The binder covers a largely hydrophobic stretch of strands on U6 snRNA-associated Sm-like protein LSm1, together with the neighbouring loops and a charged patch on a helix. It is a helical minibinder of 94 residues. All structures and binding effects described here come from computation, so experiments might give different results.

Target sequence: MNYMPGTASLIEDIDKKHLVLLRDGRTLIGFLRSIDQFANLVLHQTVERIHVGKKYGDIPRGIFVVRGENVVLLGEIDLEKESDTPLQQVSIEEILEEQRVEQQTKLEAEKLKVQALKDRGLSIPRADTLDEY

Starting binder sequence: SMSIRKAKKAIEIFIEAAVKLGPSYDLMRRSLEKWYKEAKDYDKMSKEEKKQFLKALYDVLMVLRRRHSKDPKMKPKLKKAARLLEELFDEVAQ

This is the structural model for those sequences.
């Protein structure tokens, strides 16, 4: 397969920064070097972008090959306009720490929710929940 | 709910923007149509599911904002979608 309708326009996209959203939810950002006849993408200088709240951090992945079947979204992004986003880039150490803190906050919020339900123990009829489950 | 309405409105804008770009964006359009249907259950999603859902929409925004950067009709609509997503992110950040 000589690759793709509009090959000249896709050649023009080579060496431009692209965002790739994968089926498993990961976001990759890298320079698109090639697309093979099986729609596999080869990205260079690739980072995996981790988001926590309004912060993000980038884990270097180097040269990364993506099977086309796993691609949900592919599109060029503007290197210069990334600063227009409300999201704040932080170091990889900081984003992993933010991720850990978010997980701890979730755990603490779940504990408070469980305790609030216990404090309101009369809000859930016990007989209805017992006999059918 | 208001959150479901915000999510659906943002996705509607993204579908319009993707359709305007033509058939090379059909993968994005199909994903957006799927997510539009899933948005009716947005309030039932876990906090982590909501974050992944909104992150996918933010990724779409980044691409569409680039492709419509000189379109005077789509720019204000994409700004509205960006504000809707920001509000939804703020709600989930609790």
């Amino acid at each position: 397969m000589n690759y793709m309708p509009g090959t000249a326009s896709l050649i023009e996209d080579i060496d431009k920064k692209h965002l790739v959203l994968l089926r498993d939810g990961r976001t990759l950002i890298g320079f698109l070097r090639s697309i093979d006849q099986f729609a596999n993408l080869v990205l260079h200088q690739t980072v995996e972008r981790i988001h926590v709240g309004k912060k993000y951090g980038d884990i270097p992945r180097g040269i990364f090959v993506v099977r086309g079947e796993n691609v949900v979204l592919l599109g060029e992004i503007d290197l210069e306009k990334e600063s227009d986003t409300p999201l704040q880039q932080v170091s990889i150490e900081e984003i992993l720490e933010e991720q850990r803190v978010e997980q701890q906050t979730k755990l603490e919020a779940e504990k408070l929710k469980v305790q609030a339900l216990k404090d309101r123990g009369l809000s859930i009829p016990r007989a209805d929940t017992l006999d059918e489950y | 709910s208001m959150s479901i309405r915000k999510a659906k409105k943002a996705i509607e804008i993204f579908i319009e923007a993707a359709v305007k770009l033509g058939p090379s964006y059909d993968l994005m359009r199909r994903s957006l149509e799927k997510w539009y249907k899933e948005a009716k259950d947005y309030d039932k999603m876990s906090k982590e599911e909501k974050k992944q859902f909104l992150k996918a929409l933010y990724d779409v925004l980044m691409v569409l904002r680039r492709r419509h950067s000189k379109d005077p009709k789509m720019k204000p609509k994409l700004k509205k979608a960006a504000r809707l997503l920001e509000e939804l992110f703020d709600e989930v950040a609790q």

Each variant is made from, and compared with, the template: the best design so far, initially the starting binder. Edits are always to the binder.

## Variant 1: position 35

Changing tryptophan 35 to leucine, in helix 2, is predicted to impair binding. The tryptophan rests against target Leu21 and Val72, and the smaller leucine probably cannot cover both, although the variant cannot be placed reliably on the target. The template keeps Trp35.

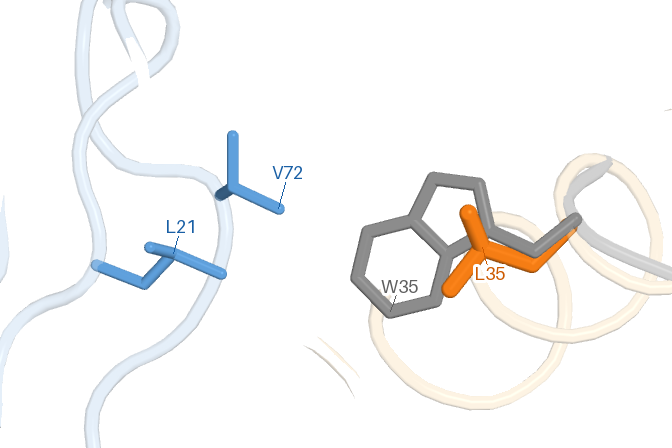
Tryptophan 35 (gray) to leucine (orange), overlaid on the template's pose, with target Leu21 and Val72 in blue. These views use one predicted model apiece and draw its polar contacts as dashes; only those that persist from model to model count as bonds in the text.

## Variant 2: positions 28 and 58

With methionine 28 to valine and tyrosine 58 to lysine, predicted binding is weaker. In the template, Met28 of helix 2 touches target Leu73, while Tyr58 of helix 3 hydrogen-bonds to target Thr85 and lies against Leu87. Both edits may sacrifice hydrophobic contact, but the new arrangement is uncertain. Neither is kept.

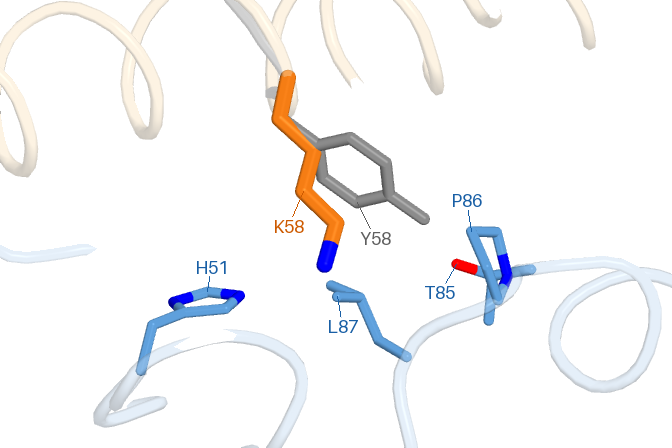
Tyrosine 58 to lysine, overlaid on the template's pose, near target Thr85, Pro86 and Leu87.

## Variant 3: positions 48 and 66

Glutamate 48 to aspartate and arginine 66 to threonine, both in helix 3, give a large predicted gain. Binder Glu48 sits near the like-charged target Glu102, whereas Asp48 forms a salt bridge with target Lys106. Binder Thr66 gives up the arginine's salt bridge to target Glu76, but stays against Ile77 and Asp78 and hydrogen-bonds to the Asp78 backbone. Better charge pairing or a closer fit to this loop could be responsible. Both edits enter the template.

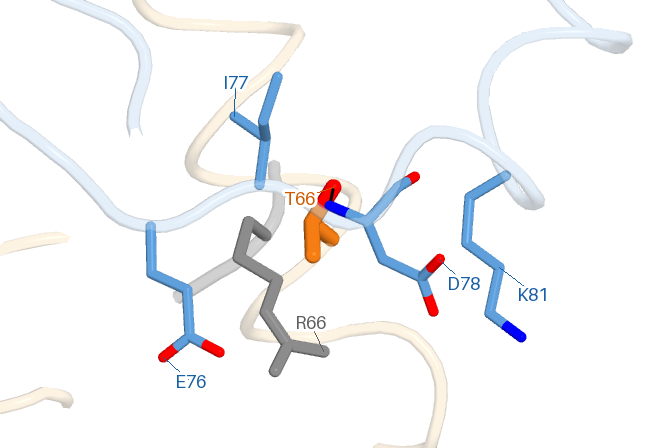
Arginine 66 to threonine, beside target Glu76, Ile77 and Asp78.

## Variant 4: positions 55 and 59

Lysine 55 to threonine with aspartate 59 to leucine is predicted to impair binding severely. Both original helix 3 residues hydrogen-bond to target Thr27, and the lysine also reaches target His51 and the Gly25 backbone. Leucine cannot replace the aspartate's hydrogen bond, which may matter, but no dependable pose emerges. The template stands.

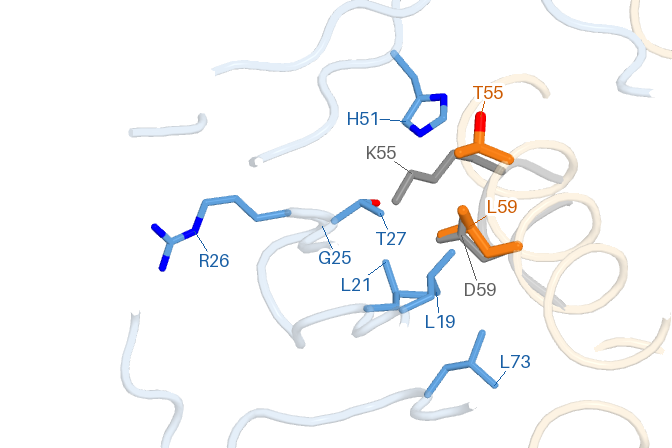
Lysine 55 to threonine and aspartate 59 to leucine, with target Gly25, Thr27 and His51.

## Variant 5: positions 55 and 56

Lysine 55 to glutamine and alanine 56 to tyrosine bring a large predicted loss. The glutamine retains contact with target Thr27 and His51 but drops the hydrogen bond to Gly25. The tyrosine presses on target Leu21, which the alanine only grazes. Its ring may be too bulky here, though the two effects cannot be separated. Both edits are discarded.

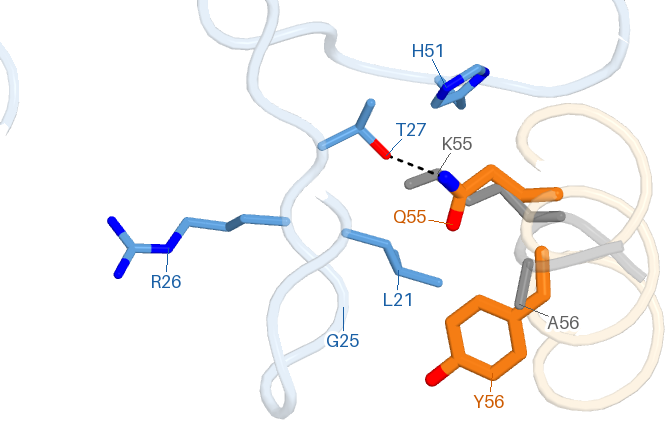
Lysine 55 to glutamine and alanine 56 to tyrosine, with target Leu21, Gly25, Thr27 and His51.

## Variant 6: positions 55 and 63

With lysine 55 to proline and valine 63 to isoleucine, predicted binding is stronger. The proline stays against target His51 without the lysine's hydrogen bonds, so those appear dispensable. Further along helix 3, the longer isoleucine adds target Leu74 to the valine's contacts with Leu19, Gly75 and Ile77. Binder Trp35 also gains target Leu73. The pair may seat the binder more snugly on the strands, and it is carried forward.

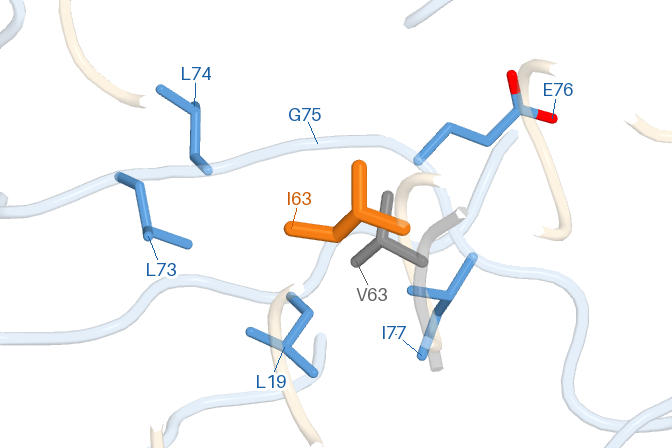
Valine 63 to isoleucine, among target Leu19, Leu74, Gly75 and Ile77.

## Variant 7: positions 58 and 63

Tyrosine 58 to asparagine and isoleucine 63 to valine make predicted binding much weaker. The asparagine reaches target Thr85 and Leu87 but misses Pro86, and the valine touches only target Leu73 and Gly75. The binder shifts, and its Leu27 and Trp35 lose hydrophobic contacts, suggesting a disturbance that extends to helix 2. The template is unchanged.

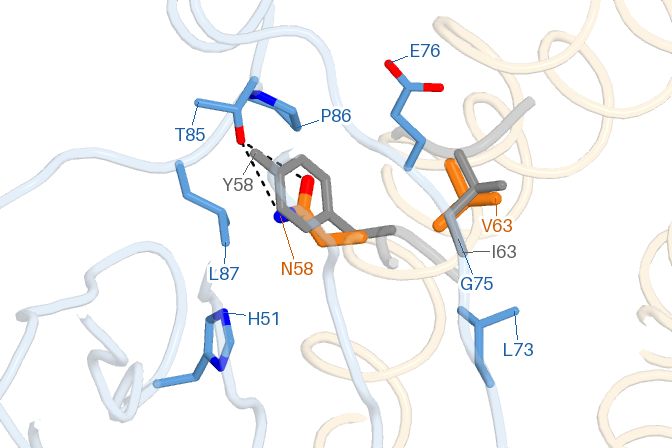
Tyrosine 58 to asparagine and isoleucine 63 to valine, with target Leu73, Gly75, Thr85 and Leu87.

## Variant 8: positions 55 and 63

Combining proline 55 to asparagine with isoleucine 63 to histidine causes a large predicted loss. The variant has no trustworthy pose, but a polar ring plausibly fits poorly where the isoleucine meets target Leu19 and Ile77. Replacing the proline beside target His51 may also contribute. Neither edit is retained.

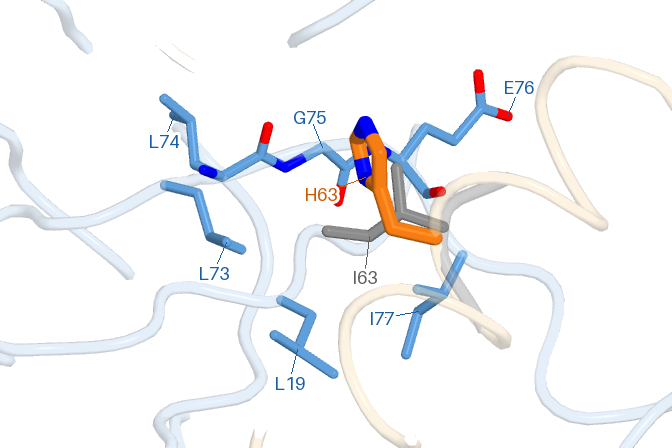
Isoleucine 63 to histidine, overlaid on the template's pose, with target Leu19, Leu74, Gly75 and Ile77.

## Variant 9: positions 28 and 65

Methionine 28 to serine and arginine 65 to glutamate are together predicted to impair binding. The small serine scarcely reaches target Leu73. In helix 3, the arginine's salt bridge to target Asp84 and hydrogen bond to the Lys81 backbone disappear, leaving an acid near an acid. Either change could explain the result, and both are dropped.

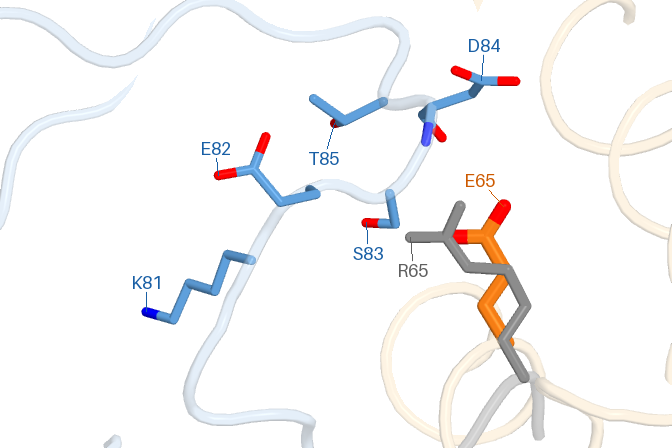
Arginine 65 to glutamate, near target Lys81, Ser83 and Asp84.

## Variant 10: positions 27 and 58

After leucine 27 to tyrosine and tyrosine 58 to arginine, predicted binding is far weaker. Binder Leu27 lies on target Val72 and Leu73, but its replacement only brushes Leu73. The arginine leaves the target's Thr85 to Leu87 loop for His51. The binder moves and helix 2 loses further contacts, so the original residues probably help set its orientation. The template keeps both.

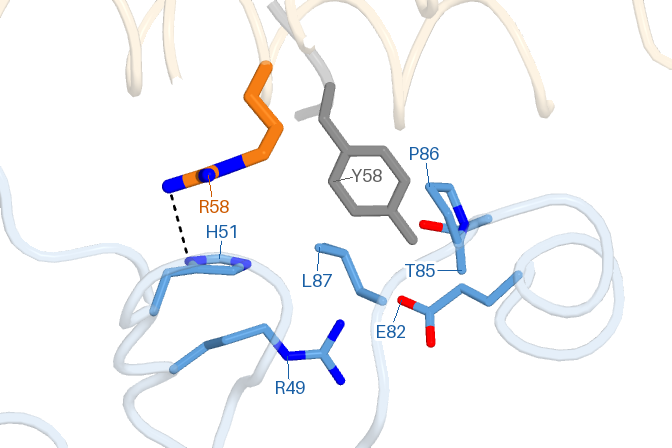
Tyrosine 58 to arginine, with target His51, Thr85, Pro86 and Leu87.

## Variant 11: position 48

Aspartate 48 to glutamate leaves predicted binding about the same. The glutamate still touches target Lys106 but forms no salt bridge. That bridge therefore seems to add little, pointing to binder Thr66 as the likelier source of the gain in variant 3. Asp48 stays in the template.

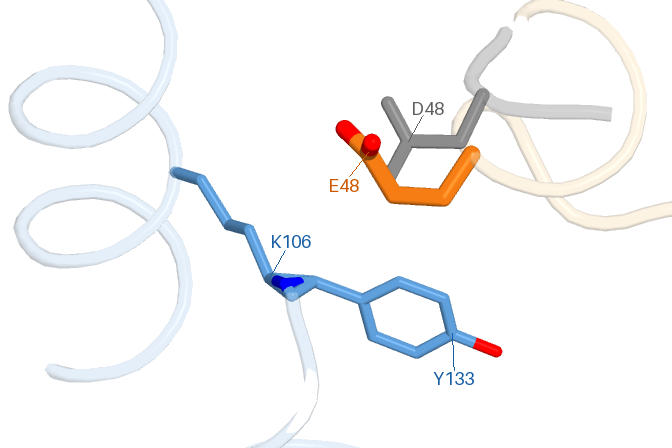
Aspartate 48 to glutamate, with target Lys106 and Tyr133.

## Variant 12: positions 59 and 66

Aspartate 59 to leucine and threonine 66 to lysine produce a large predicted loss. They remove short side chains that hydrogen-bond to target Thr27 and the Asp78 backbone, respectively. Losing these anchors is a plausible cause, though the variant's own contacts are unresolved. The edits are set aside.

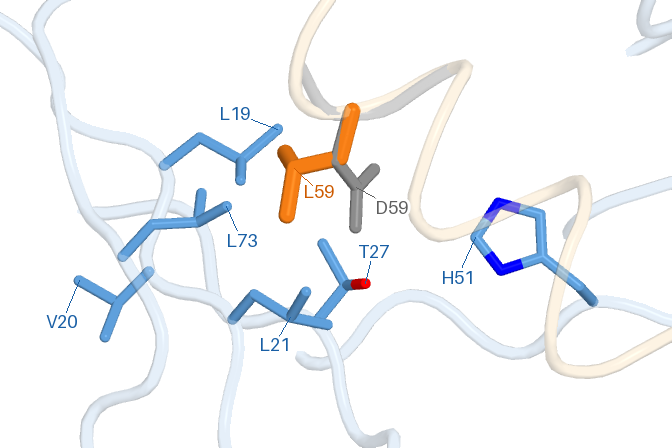
Aspartate 59 to leucine, overlaid on the template's pose, with target Leu19, Leu21 and Thr27.

## Variant 13: position 60

Valine 60 to alanine, in helix 3, is predicted to improve binding. Both side chains merely skim target Leu73, so the contacts do not explain the gain. Alanine favors helices more than the branched valine does and may steady this segment. Ala60 joins the template.

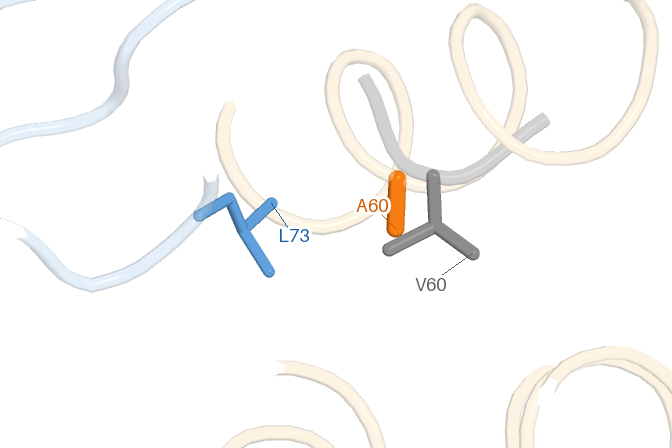
Valine 60 to alanine, near target Leu73.

## Variant 14: position 63

With isoleucine 63 to valine alone, predicted binding is essentially unchanged. The valine loses target Leu74 but keeps Leu19 and Gly75. Either side chain seems adequate, which suggests that the edits at binder positions 55 and 58 drive variants 6 and 7, respectively, although the templates differ. The binder retains Ile63.

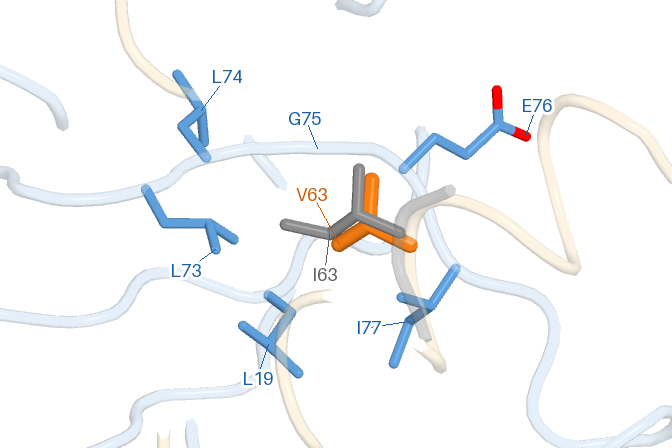
Isoleucine 63 to valine, with target Leu19, Leu74 and Gly75.

## Variant 15: positions 31 and 67

Serine 31 to glycine and arginine 67 to lysine have little net effect on predicted binding. In helix 2, the glycine forfeits a hydrogen bond to the target Val72 backbone, while in helix 3 the lysine preserves the salt bridge to target Glu76. New contacts, such as binder Tyr58 with target His51, may compensate. Neither edit is adopted.

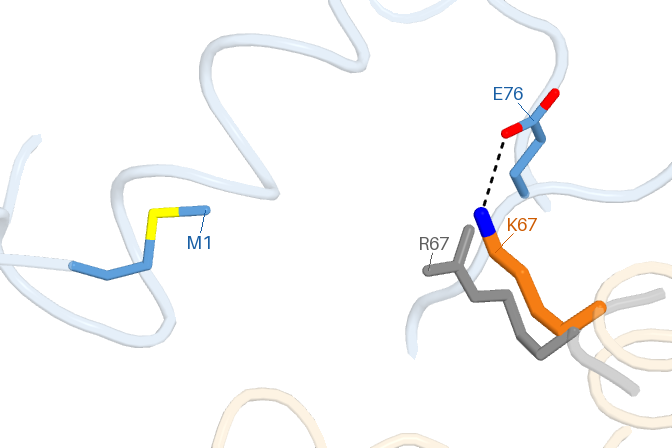
Arginine 67 to lysine, with target Met1 and Glu76.

## Variant 16: positions 59 and 90

Aspartate 59 to methionine with aspartate 90 to glutamate yields a predicted loss. The methionine adds contact with target Leu21 and His51 but lacks the hydrogen bond to Thr27. In helix 4, binder positions 86 and 90 both lose salt bridges to target Lys54. The extra packing apparently fails to offset these polar losses, and the template stands.

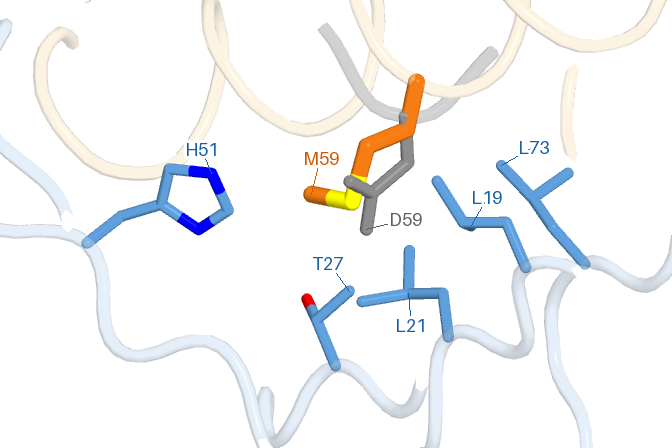
Aspartate 59 to methionine, among target Leu19, Leu21, Thr27 and His51.

## Variant 17: positions 63 and 89

Isoleucine 63 to alanine and phenylalanine 89 to asparagine are predicted to impair binding greatly. The isoleucine covers target Leu19, Leu74 and Gly75, and the helix 4 phenylalanine leans on target Lys54 and Leu87. Stripping hydrophobic bulk from both sites may be why the variant finds no convincing placement. Neither edit is kept.

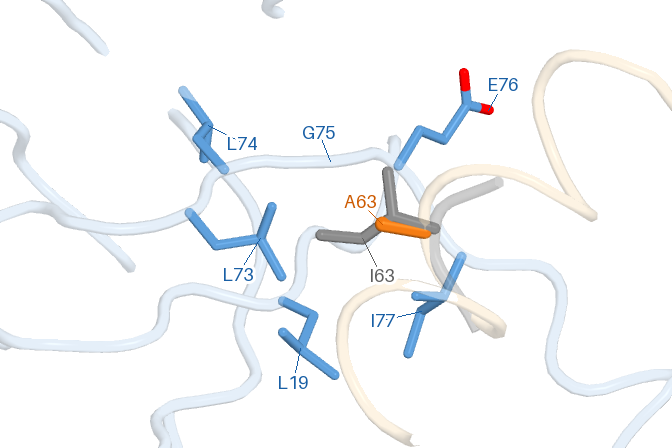
Isoleucine 63 to alanine, with target Leu19, Leu74 and Gly75.

## Variant 18: positions 48 and 79

Aspartate 48 to alanine and lysine 79 to arginine leave predicted binding much as it is. The alanine gives up the salt bridge to target Lys106, again suggesting that it matters little. In helix 4, either basic residue makes only glancing contact with target Asp84. The template is retained.

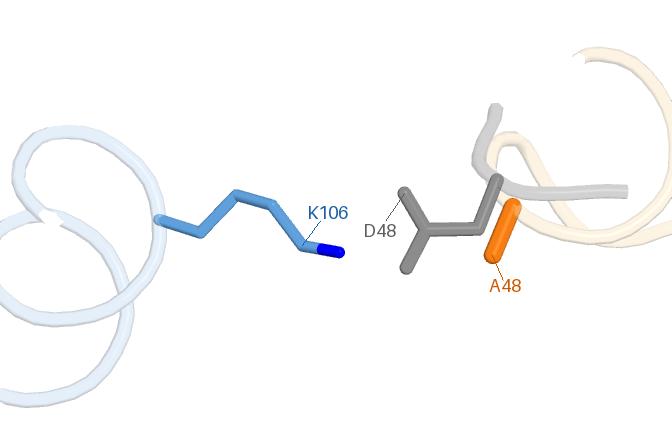
Aspartate 48 to alanine, beside target Lys106.

## What the predictions favor

The best design overall is variant 13, whose predicted binding is far stronger than that of the start and whose interface is modelled with confidence. Its edits leave Asp48, Pro55, Ala60, Ile63 and Thr66, all in helix 3.

Final binder sequence: SMSIRKAKKAIEIFIEAAVKLGPSYDLMRRSLEKWYKEAKDYDKMSKDEKKQFLPALYDALMILRTRHSKDPKMKPKLKKAARLLEELFDEVAQ

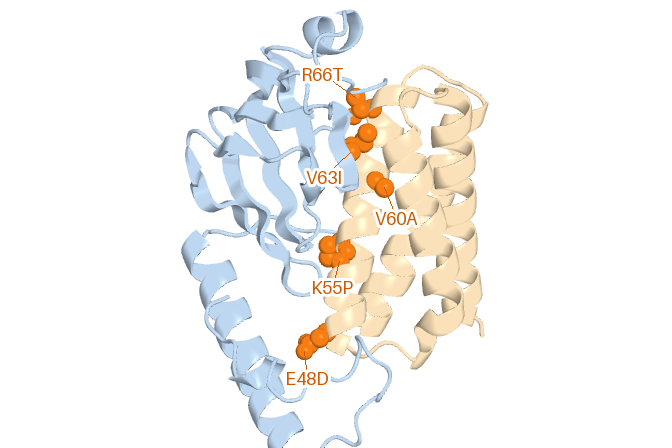
The final complex, with the target pale blue, the binder pale orange and side chains that differ from the start as orange spheres.

The predictions favor hydrophobic cover for the target's strands around Leu19, Leu21, Val72 and Leu73. The binder supplies it through Trp35, Leu27, Met28, Met62 and isoleucine or valine at 63, while its aromatic Tyr58 and Phe89 meet the loop at target Leu87. Short polar side chains appear to suit binder positions 59 and 66, which hydrogen-bond to target Thr27 and the Asp78 backbone. Alanine is favored at binder position 60, and probably proline at 55.

Around this core, the favored design sets acidic residues against target Lys54 and basic ones near Glu76 and Asp84, while binder position 48 is tolerant. The predictions argue against shrinking the binder's aromatic residues, placing a basic residue at 58, making 59 hydrophobic, adding bulk at 56, or using histidine or alanine at 63. Apart from the result for Trp35, these cautions rest on paired edits and are less certain for any single position.